Reshaping a minibinder against a cupin domain

The surface covered by the binder lies mostly on the beta strands of the target, an (S)-ureidoglycine aminohydrolase cupin domain-containing protein. It is largely hydrophobic, with some polar and charged side chains in the adjoining loops.

The target sequence: MGKMVDIILKSFDRPDEIKEFDKGSFEIVRLANMTIGRATYEPGWKWSVDVSPLTGTDFCNVEHLGMVISGSATVAFKDGEIHTLNKGDIFYVPPRPHDSWVVGDKEYVSLHFLGADEYAD

The starting binder, with 66 residues and three helices: SEELKQELIKLLIELSRKMKKKGSMSSEQVISFIAFMIMEIESEINDDEDAEKYIKSLKKLIKEVQ

The two are predicted to dock like this:
């Protein structure tokens, strides 16, 4: 009982992997059956500027399921469809080409339950 | 409140069942997702206003997912 709670409580204190880029990071914790991510992006962060150099692609194509803990960000699909994600949102992003950027002056934090194992690859 | 947290968990279970049906989560992933979310609701959702936002968003998402 205490061992299981201790492991969960320390998940993002001691992540299994950290992917760092300009203006942000993506922390990964691998559970037995699931990979969970935590995105932390500073104001001015934009996927096509700050993450694209690591992946070598112009757009993100990763399926996402997650929740916004703090701040706001925009998801913009290649076809022009745009959505804003705010604190309090649970979001699903299909595996379609998209860009994303932080909105406003507040740090953006989200948890990711799908796509974390593929992020910035 | 405990009522809002219980409603959140109920909606997350409903969402996870839809994600399993569409092939995005395995049975094992659903179990891990719900276990993780119970812990996160206690630590990350600090007041009823935030809980109500997640509930509203979940209800909308559940309708939109297949």

All structures and outcomes here are computed predictions, untested by experiment. Mutations are always in the binder, and each design is made from and compared with the template, the best design so far.

Does the M39A, E40L, S57Q design gain or lose affinity? It loses heavily, by prediction. In the template, Met39 rests on the target's Ile8, Glu40 on its Leu111, and Ser57 hydrogen bonds to its Ile90 backbone. The mutant has no reliable bound structure, so its contacts are unknown.

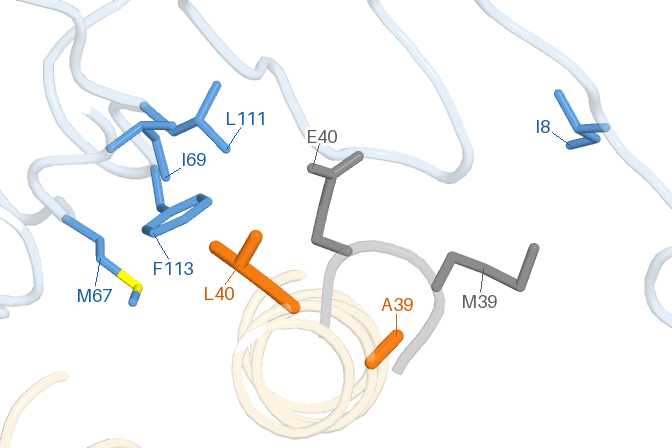
E40L and M39A near target Ile8 and Leu111, with old side chains gray, new ones orange and target residues blue. Dashes in these pictures mark polar contacts in a single prediction; the text goes by what most predictions agree on, which may be fewer bonds.

In your view, is F36L, M37F, M39G a gain or a loss? Seemingly a large loss in predicted binding. The original side chains cover the target's Ile8, Ile36, Met67 and Phe113. Phenylalanine may fit poorly where flexible Met37 sits, and glycine may loosen the helix.

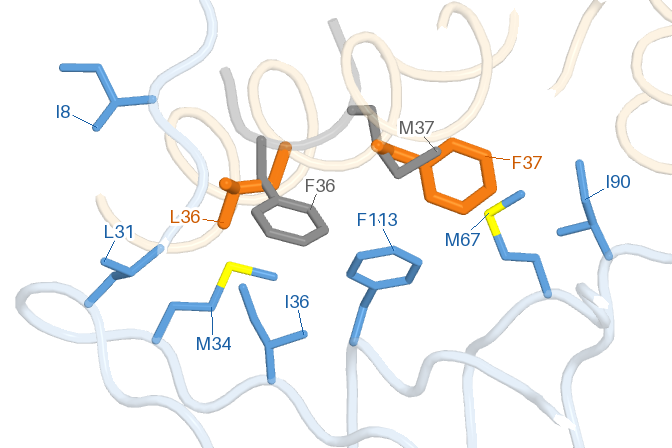
F36L and M37F near target Ile36, Met67 and Phe113.

Would E28L, D50N and L61T help or hurt binding? They are predicted to hurt badly. Asparagine cannot keep Asp50's salt bridge to the target's Lys87, and polar threonine may suit the target's Ile90, Phe91 and Tyr92 less well than leucine. Glu28's contact with target Asn33 is also at stake.

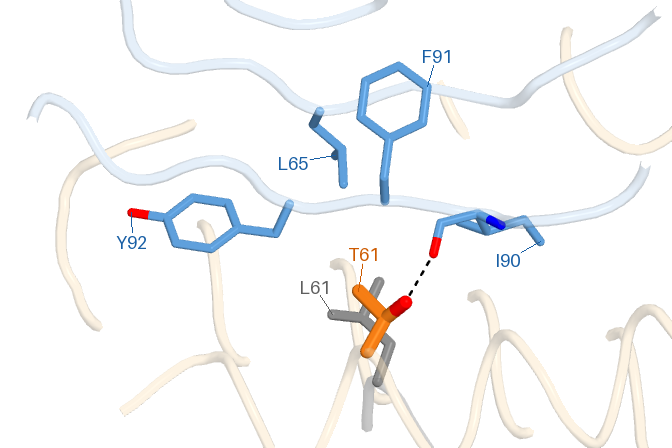
L61T near target Ile90, Phe91 and Tyr92.

Should we expect F33V, F36M and M37D to raise or lower binding? Lower it, most likely, and by a lot. All three original residues lean on the target's Phe113. Burying aspartate's charge there is a plausible cost, though the mutations are not tested separately.

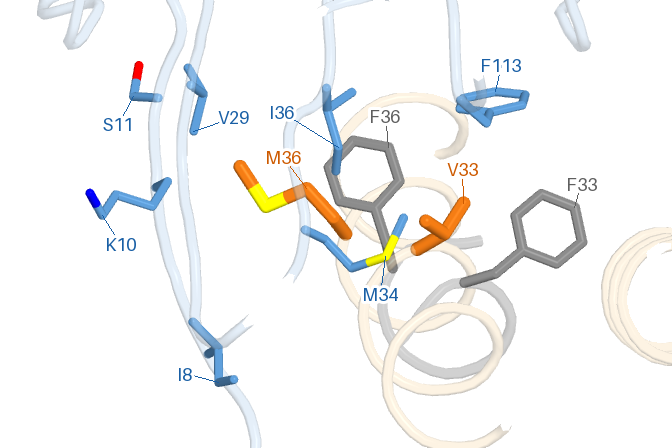
F36M and F33V near target Met34, Ile36 and Phe113.

What is the binding outcome of M25Y, Q29Y and Y54W? A steep predicted reduction. The template's Tyr54 lies against target Met67 and Gly88 through Ile90, and hydrogen bonds to the target's Val68 backbone. Tryptophan may not fit that niche, and the new tyrosines add bulk near target Leu114 and Asn33.

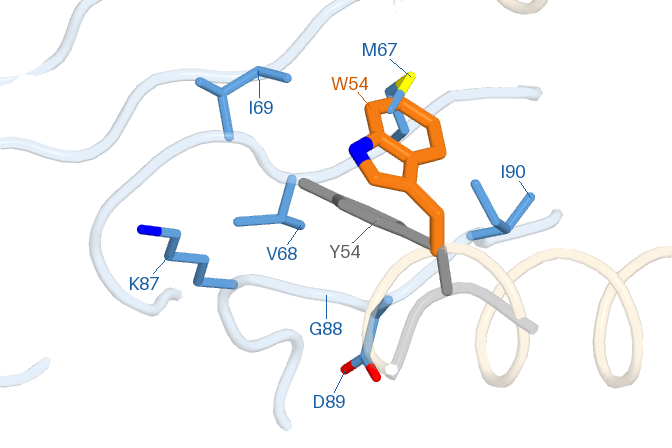
Y54W laid onto the template's pose, near target Met67, Val68 and Ile90.

How would you rate S32T, F36L and I41L? Beneficial, the prediction says. Thr32 keeps the contact with target Met34 and adds a hydrogen bond to target Asn33, which now also bonds to binder residues 28 and 29. Leu36 stays on the target's Phe113 but eases off its Ile36, while Leu41 just grazes its Met67. Binder Met37 reaches target Ile90, although contacts with target Val68 and Asp89 are lost. The new hydrogen bonds may outweigh those losses. This design becomes the template.

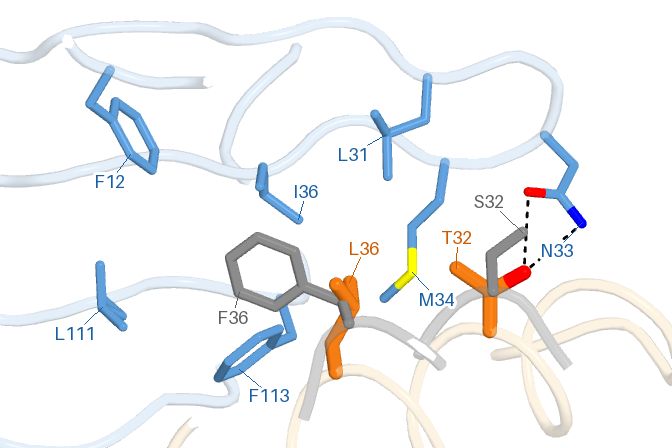
F36L and S32T near target Asn33, Met34 and Phe113.

Can you tell me whether S16A, K53R, L61V gains or loses affinity? It gains predicted affinity and takes over as template. Val61 holds the target's Ile90 and Phe91 but releases its Tyr92. Arg53 gives up lysine's hydrogen bond to the target's Lys87 backbone, and position 16 has no lasting contact either way. Binder Ser24 now meets target Leu114, but the contacts do not really explain the gain.

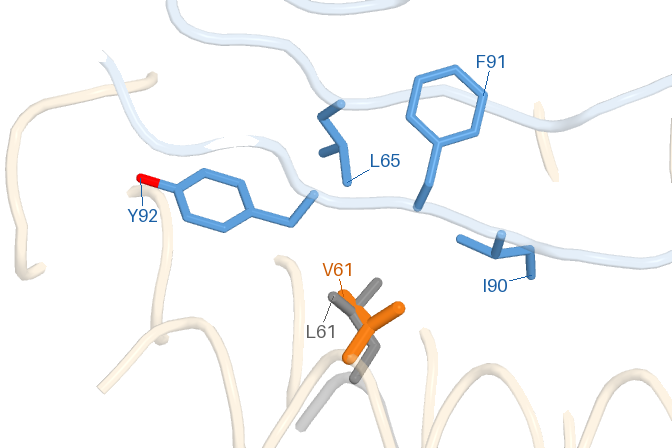
L61V near target Ile90, Phe91 and Tyr92.

Would you call E28T, Q29Y, E44K a gain or a loss? Seemingly a large loss, as modelled. The template's Glu28 and Gln29 both hydrogen bond to target Asn33, an arrangement that a bulky ring could upset. Lys44 also puts a positive charge near the target's Lys87.

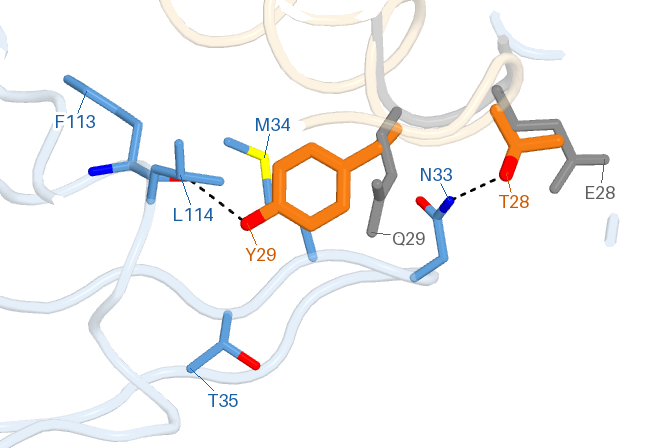
Q29Y and E28T near target Asn33 and Met34.

Would L36Y, Y54Q and V61E be a gain or a loss for binding? A severe predicted loss. In this template, Leu36 touches the target's Ile8, Ile36 and Phe113, while Tyr54 and Val61 share its Ile90. Each replacement is more polar, which probably suits these greasy partners poorly.

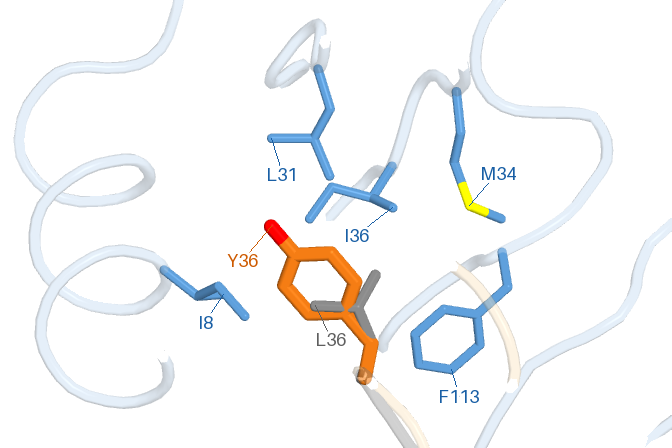
L36Y laid onto the template's pose, near target Ile8, Ile36 and Phe113.

Would K22Y, M25V and Q29W raise or lower binding? They are expected to lower it sharply. Tyrosine lacks the charge for Lys22's salt bridge to target Glu63, and tryptophan may break Gln29's bond to the target's Asn33 backbone. Met25 only brushes the target in this template.

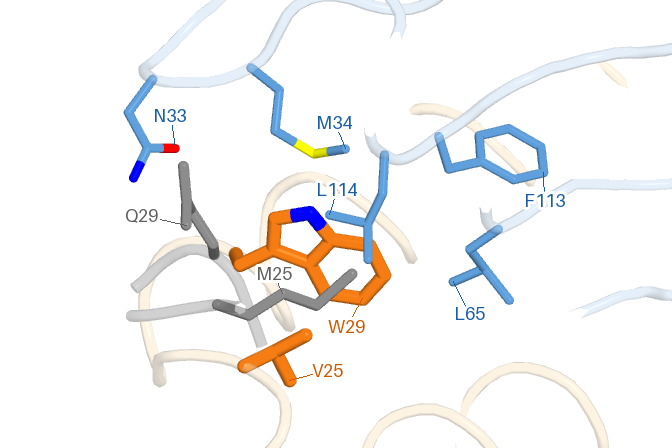
Q29W and M25V near target Asn33, Met34 and Phe113.

What comes of S24E, E28M and E44Q? A large reduction in computed binding. The template's Ser24 hydrogen bonds to target Glu63, so glutamate here could set two negative charges against each other. Glu28, which lies against target Asn33, changes too, so the cause stays uncertain.

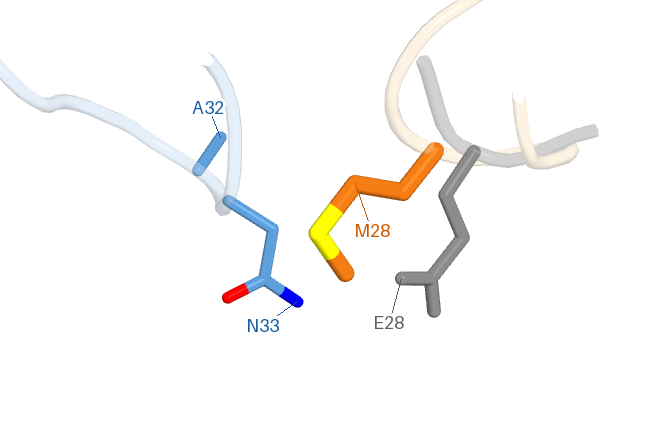
E28M near target Ala32 and Asn33.

How do you rate S24I, E42I and S43L? Very harmful to predicted binding. Isoleucine has no hydroxyl to offer the target's Glu63. Binder positions 42 and 43 have little or no contact with the target, so their new hydrophobic side chains may simply sit exposed.

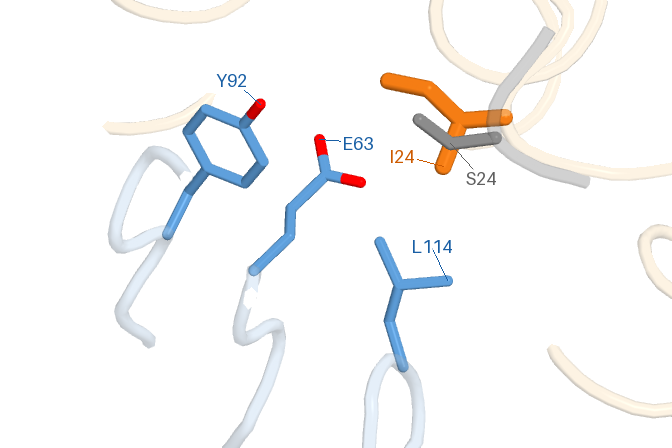
S24I near target Glu63, Tyr92 and Leu114.

Does affinity rise or fall with M19E, K22G and E28R? It is predicted to fall a long way. Met19 nestles against the target's Leu65 and Tyr92, probably a poor home for a charge. Glycine removes Lys22's links to target Glu63 and Tyr92, and Arg28 may disturb the contact with target Asn33.

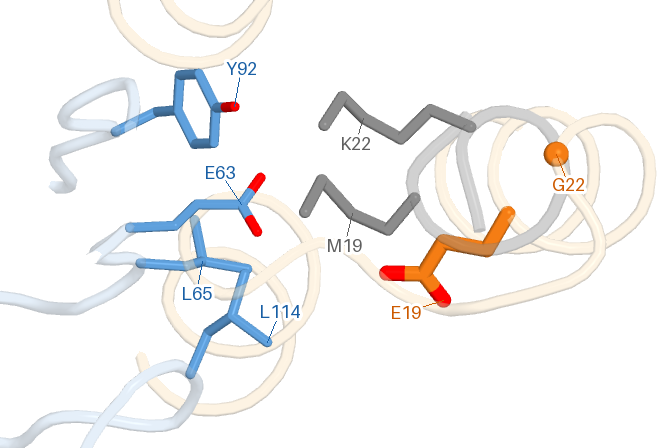
M19E and K22G laid onto the template's pose, near target Glu63, Leu65 and Tyr92.

Is K22I, R53T, S57H a gain or a loss, do you think? Seemingly a major loss in modelled binding. The salt bridge to target Glu63 again loses its lysine, and histidine may be too large where Ser57 bonds to the target's Ile90 backbone. Arg53 has little contact to lose.

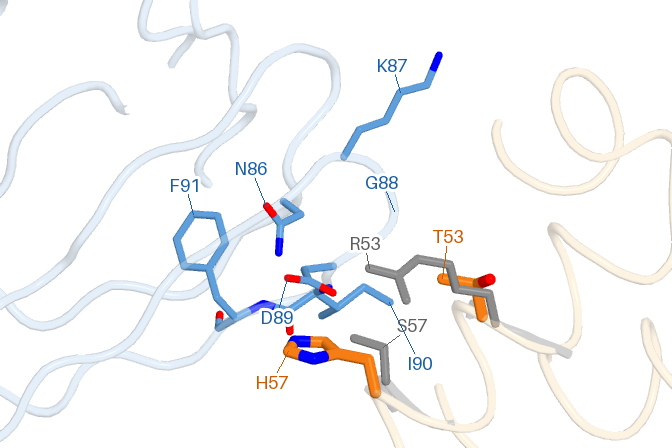
S57H and R53T laid onto the template's pose, near target Lys87, Gly88 and Ile90.

Would L15Y, L36I and L58I bring a gain or a loss? A large predicted loss. Leu36 sits on the target's Ile8, Ile36 and Phe113, and Leu58 on its Ile90. Isoleucine branches closer to the backbone, so shape may matter here, but Tyr15 could equally crowd the target's Leu65.

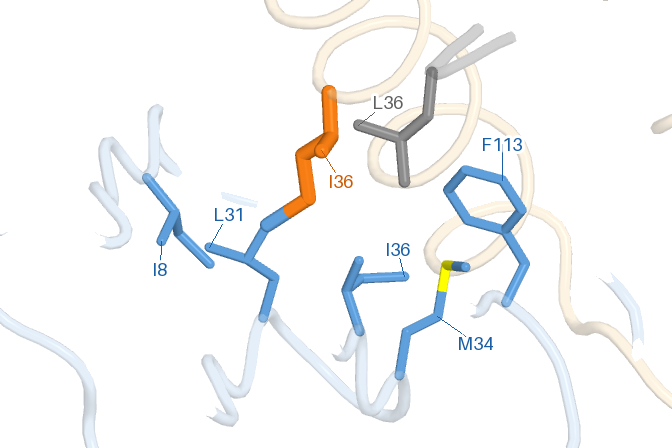
L36I near target Ile8, Ile36 and Phe113.

Would you expect V30G, E42D and E64Q to raise or lower binding? Raise it, by prediction, so these mutations are kept. Position 30 stays off the target, Asp42 drops a faint contact with its Met1, and position 64 still skims its Tyr92. The target's Leu114 gains binder Met19 as a partner and loses binder Ser24. These small shifts leave the improvement unexplained.

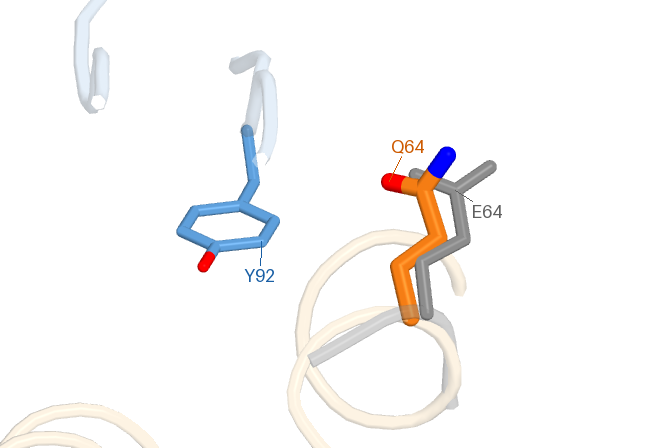
E64Q near target Tyr92.

That design is the best overall, predicted to be far better than the start. It carries S16A, V30G, S32T, F36L, I41L, E42D, K53R, L61V and E64Q.

Its sequence: SEELKQELIKLLIELARKMKKKGSMSSEQGITFIALMIMELDSEINDDEDAERYIKSLKKVIKQVQ

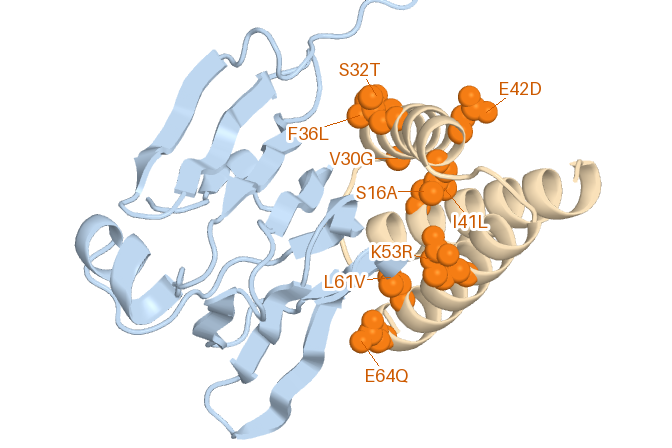
The final complex, with the target pale blue, the binder pale orange and side chains that differ from the start as orange spheres.

So what does this target want? Since mutations come in groups, lessons about single positions are inferences. The predictions favor a hydrophobic face: binder Met19, Phe33, Leu36 and Met37 over the target's Ile36, Leu65, Met67 and Phe113, with binder Tyr54, Leu58 and Val61 around its Ile90. They also favor polar anchors: a positive Lys22 and a small hydroxyl-bearing Ser24 for target Glu63, hydrogen bonds from Glu28, Gln29 and Thr32 to target Asn33, and a compact Ser57 against the target's backbone. They disfavor designs that put charge at binder positions 19, 37 or 61, place aromatic rings at 29, enlarge either serine, or give up Lys22.